Q: The target is a ubiquitin-like domain-containing protein from Archaea.

Target sequence: MTEFNIVIIQTTSGKEITMAVEPEFTIQSVLEVLMENLQLKDRFILSTEDNKILEPTLTIQDAGLTEGAKLLLIPDPTGGSA

Starting nanobody, numbered sequentially along the chain: QVQLQESGGGLVQAGGSLRLSCAASGISISTHILAWYRQTPGKQRERIAIITSDGHTSYVDSVKGRFTISRDDAKNTMYLQMNSLIPEDTAVYYCNLGDYVGLELEHFWGRGTQVTVSS

The two are predicted to dock like this:
Amino acid sequence: MTEFNIVIIQTTSGKEITMAVEPEFTIQSVLEVLMENLQLKDRFILSTEDNKILEPTLTIQDAGLTEGAKLLLIPDPTGGSA
Amino acid sequence: QVQLQESGGGLVQAGGSLRLSCAASGISISTHILAWYRQTPGKQRERIAIITSDGHTSYVDSVKGRFTISRDDAKNTMYLQMNSLIPEDTAVYYCNLGDYVGLELEHFWGRGTQVTVSS
């Protein structure tokens, strides 16, 4: 009942990825799913389209995300790319 | 084959406590989202507690402060500590594991354990 879709924009490719989430999920848990599903080896972060970085400990609800919200999946500058 | 098995249900007097366990096999819980649901006859199954893979917990208002969800990844087991029980807590309790198949969320369910709270 509370499940909804958000859109992840993979900045390295421009690809848009639809993902199911729930309000109680943390940004960290979302990142873990994305990294596993996309087989990403480096660390990534999520930001809003206006470039506000979302802290991993925030929930989807805390971040104010609703159906169809767009987030940018960005390589973490401290981790670099392999 | 993923299996979830609840235990620890039973009959308890109002004001009492129970601890429910949910043992998982065929999948590691350590990377998964886990929840407890309950269902009374004639009502839809209600999610009452959730714990994320990184340990964040959330509860519906009716159980906040009385119930605690926890996980022991080494034992591949989730728990629900239920304190200050009231007759309205009488229900079948189900554990649930949320698993991503791709980026779609799928849910696995236990068969349920009955909790009955007498006045």

The structures and binding effects that follow may be plausible, but all are computed rather than measured.

Is Leu105Asn, in the binder's CDR3, predicted to be a neutral change for binding?

A: No, it's predicted to be highly detrimental. Leu105 rests against the target's Glu22 and Phe25, whereas with asparagine the binder finds no reliable placement. A small polar amide is probably a poor substitute for leucine beside an aromatic ring.

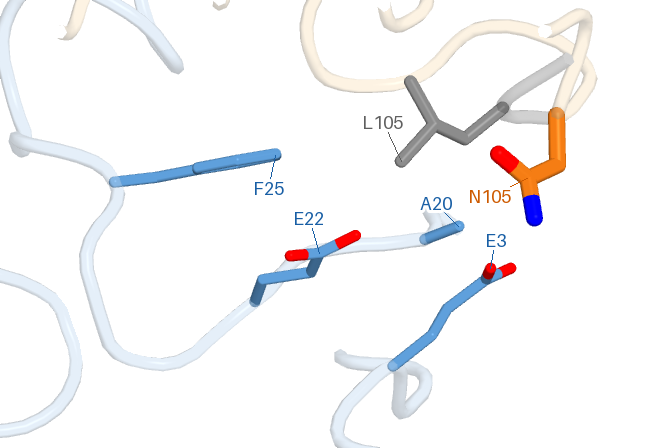
Leu105Asn overlaid on the earlier pose near the target's Glu22 and Phe25, with the old side chain gray, the new one orange and target residues blue. In every panel, a dashed line is a polar contact in that particular model; a bond that most other predictions lack is treated as absent in the text.

Q: In the model, does Gly98Met, also in CDR3, tighten or loosen the complex?

A: It tightens the modelled complex. Glycine has no side chain and makes no lasting contact, while methionine reaches the target's Phe25. Its flexible, nonpolar chain likely covers more of that ring. This variant becomes the parent sequence.

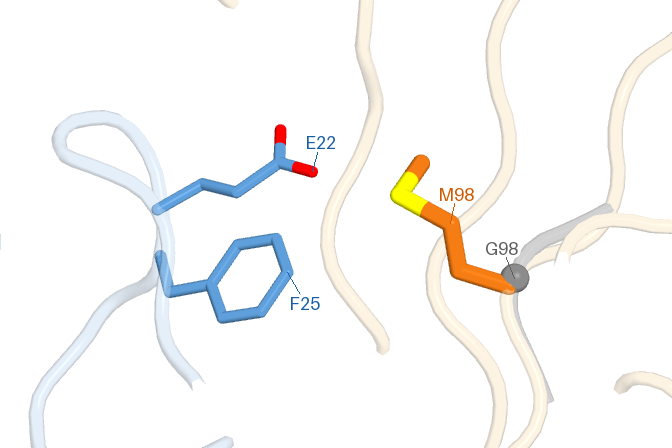
Gly98Met with the target's Glu22 and Phe25.

Q: Would the Thr31Lys variant, in CDR1, be a stronger or a weaker candidate?

A: Stronger, the prediction suggests, and the mutation is kept. Both residues only graze the target's Glu36, so the contacts don't explain the gain. Lysine's positive charge may suit this acidic neighborhood, but no salt bridge appears.

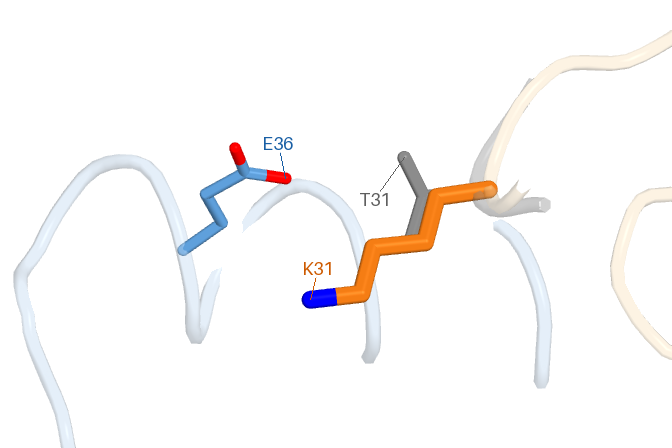
Thr31Lys with the target's Glu36.

Q: Does Leu103Glu, in CDR3, make this a better binder in the model?

A: No, a much worse one, by prediction. Leu103 lies against the target's Ile17, Met19, Leu34 and Asn37, and its backbone hydrogen-bonds to that of Ala20. With glutamate, no dependable pose emerges, probably because burying a charge in this largely hydrophobic pocket is costly.

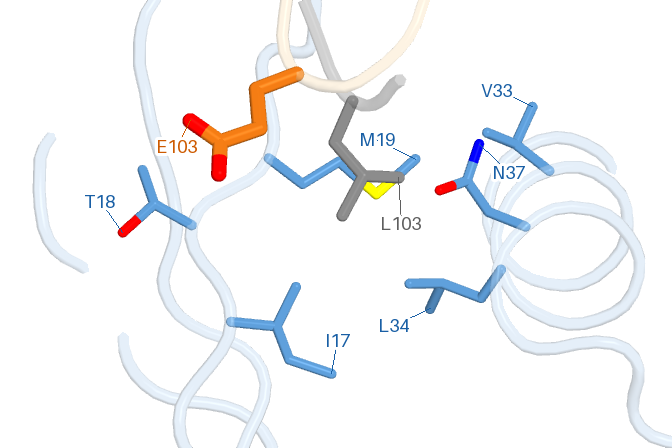
Leu103Glu overlaid on the earlier pose, among the target's Ile17, Met19, Leu34 and Asn37.

Q: Were the binder to carry Tyr100Arg in CDR3, how would it fare against the parent sequence?

A: Likely far worse, according to the model. Tyr100 nestles among the target's Met19, Ala20, Phe25 and Val33 and hydrogen-bonds to the Ala20 backbone. Arginine leaves the binding pose uncertain. It can donate hydrogen bonds too, but its charged, flexible chain presumably cannot replace a ring in such nonpolar surroundings.

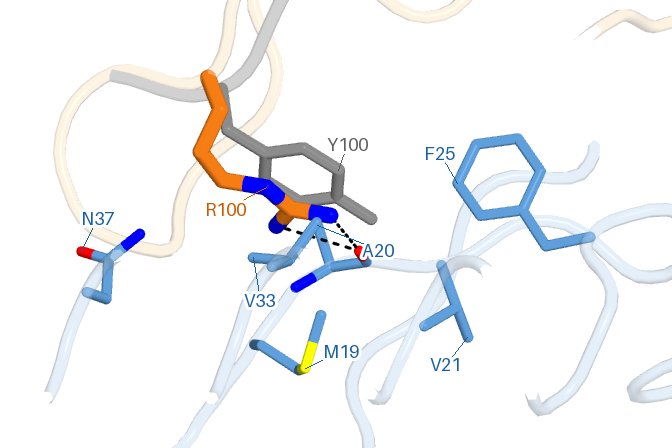
Tyr100Arg with the target's Met19, Ala20, Phe25 and Val33.

Q: With Met98 and Lys31 now in place, is Leu105Asn expected to be neutral?

A: No, the predicted harm is again large. Here leucine contacts the target's Glu3, Ala20, Glu22 and Phe25, while asparagine only brushes Glu3, Glu22 and Phe25. The binder's Glu104 no longer sits near the like-charged Glu3, but any relief seems too small to repay the lost packing.

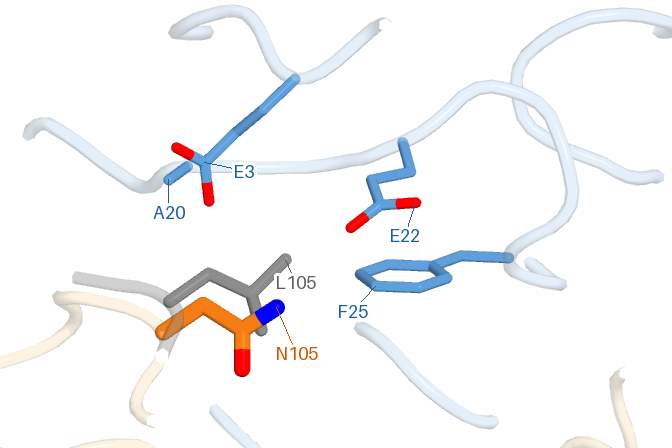
Leu105Asn with the target's Glu3, Ala20, Glu22 and Phe25.

Q: Does Leu105Gln tighten or loosen the computed complex?

A: It loosens the computed complex, though less than asparagine does. Glutamine trades leucine's packing for a hydrogen bond to the target's Glu22. The binder's Tyr100 also loses touch with Phe25, and Glu104 again leaves Glu3. The polar bond apparently cannot make up for the nonpolar contact given up.

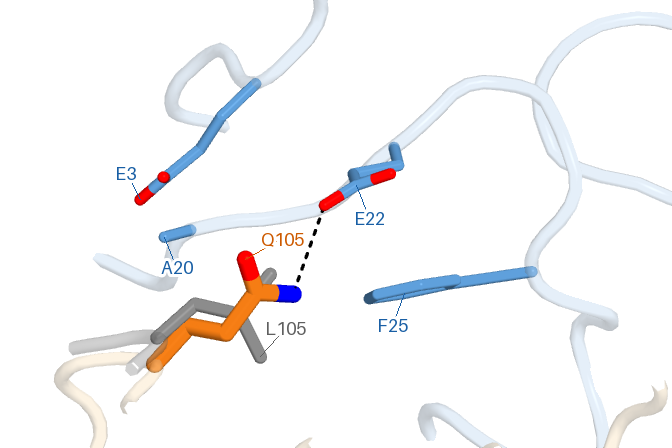
Leu105Gln with the target's Glu3, Ala20, Glu22 and Phe25.

Q: Would Leu103Phe give a stronger or a weaker candidate?

A: Stronger, it seems from the prediction. Phenylalanine keeps leucine's contacts and the backbone bond to the target's Ala20, and additionally reaches Val33 and Leu38. The larger ring probably fills the pocket between strand and helix more completely. It joins Met98 and Lys31 in the parent sequence.

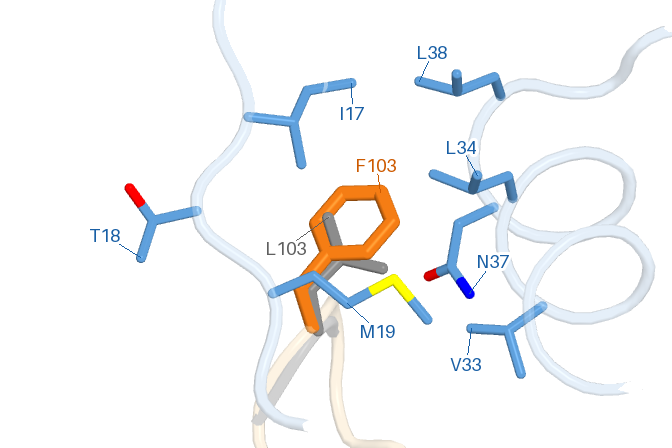
Leu103Phe with the target's Ile17, Met19, Val33, Leu34, Asn37 and Leu38.

Q: Is Phe103Ile predicted to make this a better binder?

A: No, a far worse one in the model. Isoleucine touches only the target's strand, at Ile17, Thr18 and Met19, giving up the helix and the backbone bond to Ala20. The binder's Leu105 also loses Ala20, and Glu104 parts from Glu3. Hydrophobicity alone seems insufficient: unlike leucine and phenylalanine, isoleucine branches next to the backbone, which may spoil the fit.

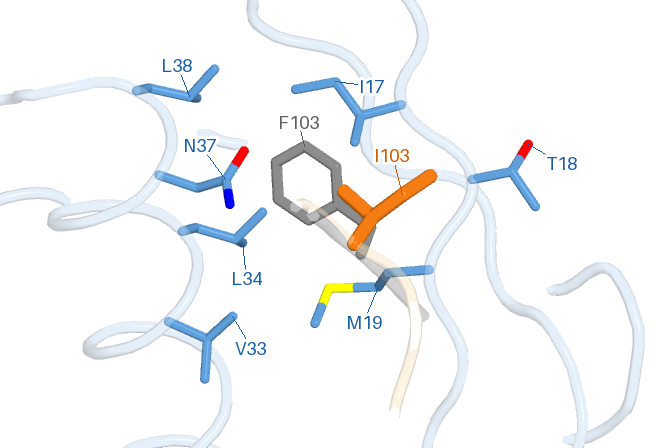
Phe103Ile with the target's Ile17, Thr18, Met19 and Leu34.

Q: With Ile33Val in CDR1, how would the binder compare with the parent sequence?

A: It is expected to do worse. Valine still meets the target's Phe25, but elsewhere the binder's Ile50 loses Phe25, Ser58 loses Glu24, and Gly102 loses its backbone hydrogen bond to Asn37. The shorter side chain may let the binder settle a little differently.

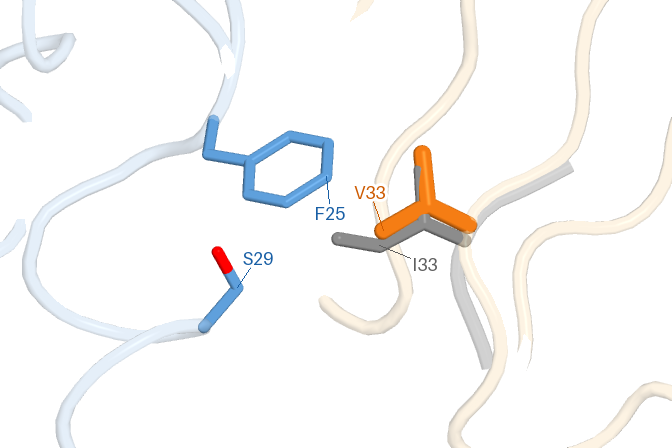
Ile33Val with the target's Phe25 and Ser29.

Q: Is Tyr100Met neutral as far as predicted binding goes?

A: No, the model finds it very detrimental. Of tyrosine's partners on the target, methionine keeps only Val33. The hydrogen bond to Ala20 disappears, as does that from the binder's Gly102 to Asn37. Together with arginine, this suggests the site needs tyrosine's broad ring, its hydroxyl, or both.

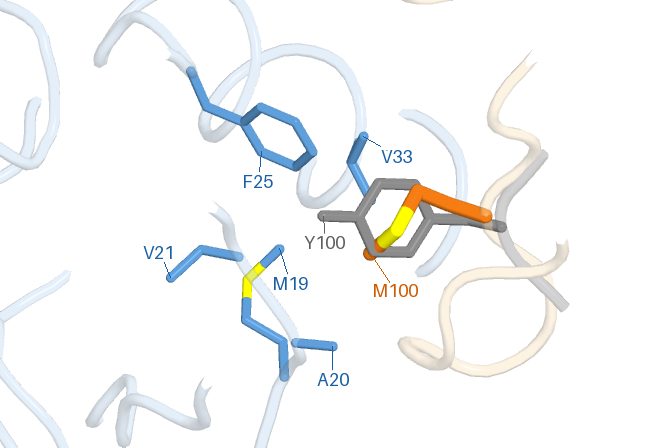
Tyr100Met with the target's Met19, Ala20, Phe25 and Val33.

Q: In the model, does Thr52His, in CDR2, tighten or loosen the complex?

A: It loosens the modelled complex. Threonine only skims the target's Glu24, Phe25 and Thr26, whereas histidine leans on Thr26 and hydrogen-bonds to the backbone of Glu24 and Thr26. However, the binder's Asp54 loses its hydrogen bond to Thr26 and its packing against Thr26 and Gln28, ending up near the like-charged Glu32. Displacing that neighbor probably costs more than histidine gains.

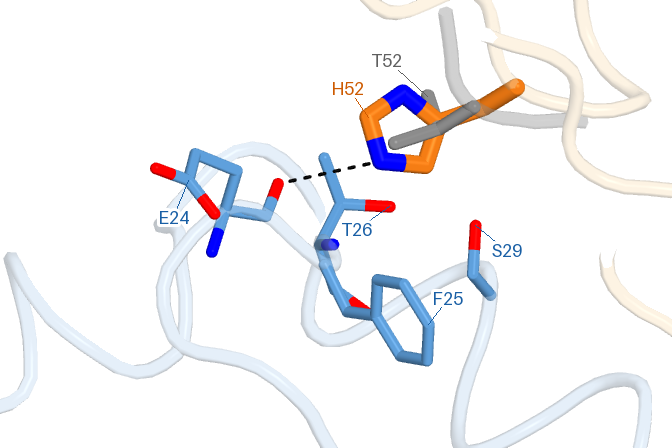
Thr52His with the target's Glu24, Phe25 and Thr26.

Q: Would the Ile50Phe variant, also in CDR2, be a stronger or a weaker candidate?

A: Much weaker, the prediction indicates. Phenylalanine contacts the target's Glu24 and Phe25 just as isoleucine does, but the binder's Asp54 loses its packing against Thr26, Ser58 loses Glu24, and Gly102 loses its bond to Asn37. The ring may be too bulky, nudging the surfaces out of alignment.

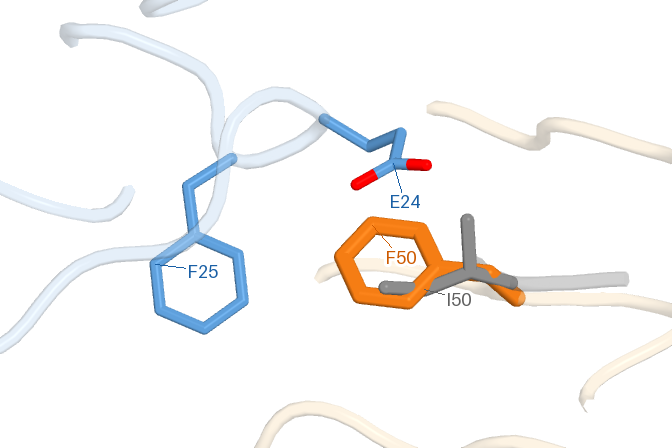
Ile50Phe with the target's Glu24 and Phe25.

Q: Does Leu105Trp make for a better binder, as modelled?

A: No, the modelled binder is much worse. Tryptophan leaves the target's Glu3 and Glu22 and takes over Tyr100's site, contacting Met19, Ala20, Phe25 and Val33 and hydrogen-bonding to the Ala20 backbone. The binder's Tyr100 gives up Ala20 and Phe25 and engages Asn37 instead, while Ile33 picks up Ser29. The new contacts seem to come at the price of evicting a well-placed tyrosine.

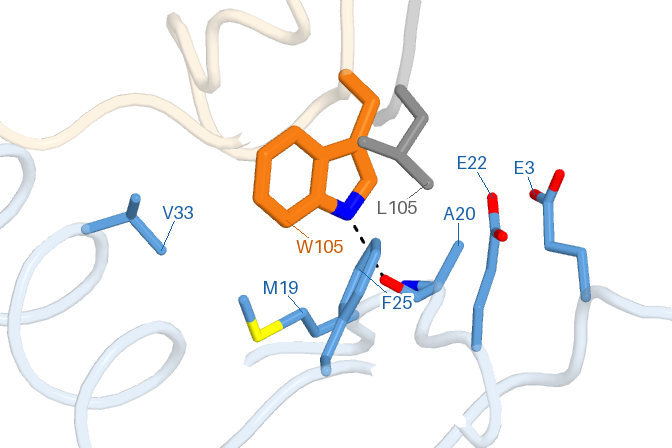
Leu105Trp with the target's Met19, Ala20, Phe25 and Val33.

Q: Were CDR3 to carry Gly102Thr, how would the binder fare?

A: Likely worse than the parent sequence, by prediction. Glycine's backbone hydrogen-bonds to the target's Asn37, while threonine loses that bond and makes only glancing contact with Val33 and Asn37. The loop may need a backbone shape that glycine adopts more easily.

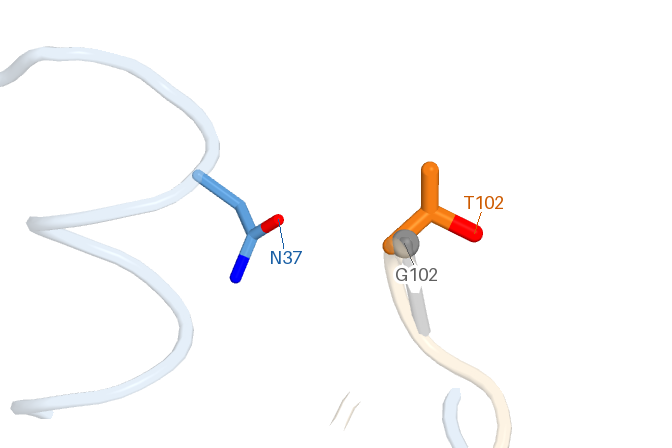
Gly102Thr with the target's Asn37.

Q: Is Ile50Leu predicted to be a neutral change?

A: Yes, about neutral in the model, so the parent sequence keeps isoleucine. Leucine makes the same contacts with the target's Glu24 and Phe25. Given the result with phenylalanine, size seems to matter more here than branching.

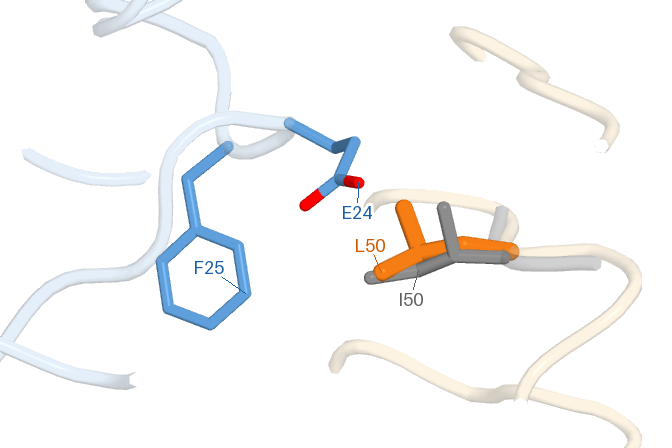
Ile50Leu with the target's Glu24 and Phe25.

Q: Does Phe103Asn tighten or loosen the predicted complex?

A: It loosens the predicted complex greatly. Asparagine preserves the backbone bond to the target's Ala20, but touches only Thr18 and Met19, abandoning Ile17 and the helix. The backbone bond alone appears insufficient without a nonpolar side chain filling the pocket.

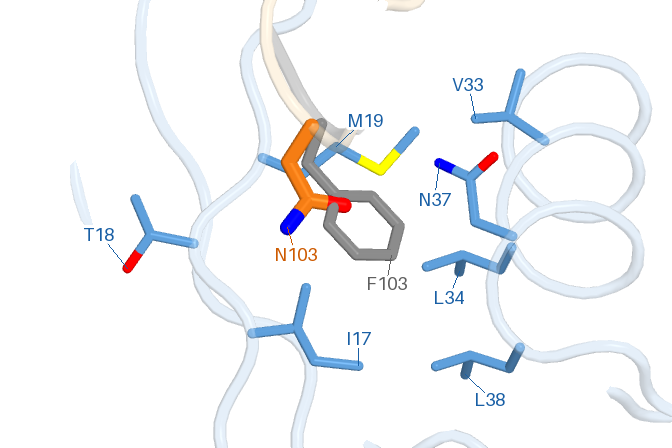
Phe103Asn with the target's Ile17, Thr18, Met19 and Leu34.

Q: Would His56Tyr, in CDR2, give a stronger or a weaker candidate?

A: Neither; it is computed to be roughly equivalent, and histidine stays. Either ring lies against the target's Thr26 and Thr59. The binder's Ser58 loses Glu24 and Gly102 loses its bond to Asn37 with no clear penalty, so those losses alone probably don't explain the earlier setbacks.

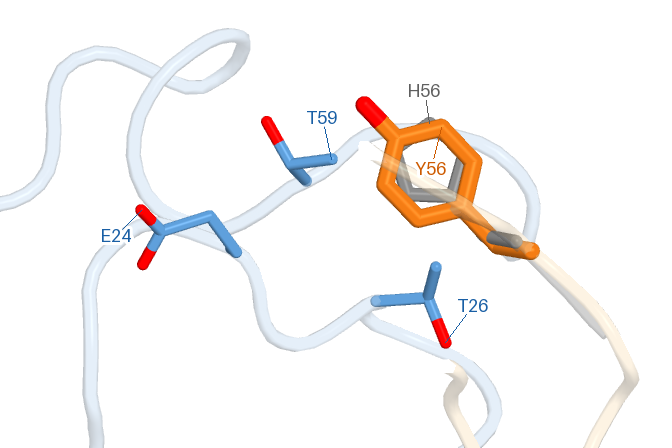
His56Tyr with the target's Glu24, Thr26 and Thr59.

Q: Which design comes out best overall?

A: The one carrying Thr31Lys, Gly98Met and Leu103Phe. It is predicted to bind far better than the starting nanobody, and its interface is modelled with confidence.

Final sequence: QVQLQESGGGLVQAGGSLRLSCAASGISISKHILAWYRQTPGKQRERIAIITSDGHTSYVDSVKGRFTISRDDAKNTMYLQMNSLIPEDTAVYYCNLMDYVGFELEHFWGRGTQVTVSS

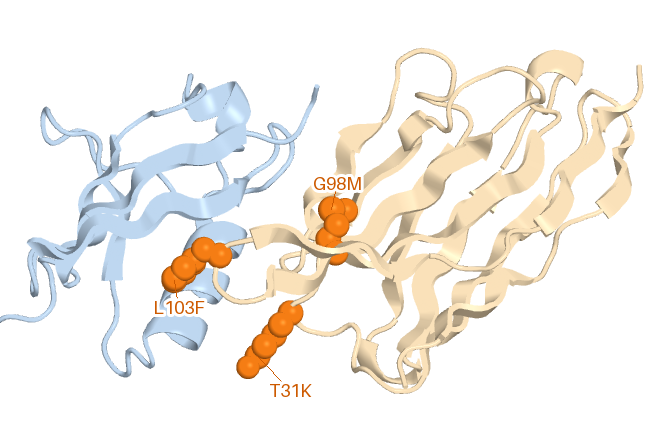
The final complex, with the target pale blue, the binder pale orange and the side chains that differ from the start as orange spheres.

Q: What does this target want from a binder?

A: The predictions favor well-fitted nonpolar contact, chiefly from CDR3. Binder position 103 does best with phenylalanine, which spans the pocket from the target's Ile17 and Met19 to Val33, Leu34 and Leu38 while its backbone pairs with Ala20. Position 100 favors tyrosine, for packing and a hydrogen bond to Ala20, and position 102 favors glycine. Around the target's Phe25, the preference is for medium-sized hydrophobic binder residues: Ile33, Met98, Leu105, and isoleucine or leucine at 50.

At the polar rim, the best design retains Arg47's salt bridges to the target's Glu22 and Glu24, and hydrogen bonds from Ser53 to Glu32 and Asp54 to Thr26, though none of these binder residues is itself varied. Lysine is favored at binder position 31 for uncertain reasons, and 56 accepts histidine or tyrosine.

The predictions disfavor polar or charged replacements at binder positions 100, 103 and 105, and hydrophobic ones that seem to fit less well, such as Val33, Met100 and Ile103. They also disfavor bulky rings at 50, 52 and 105, where the new side chain makes contacts of its own but disrupts those of its neighbors.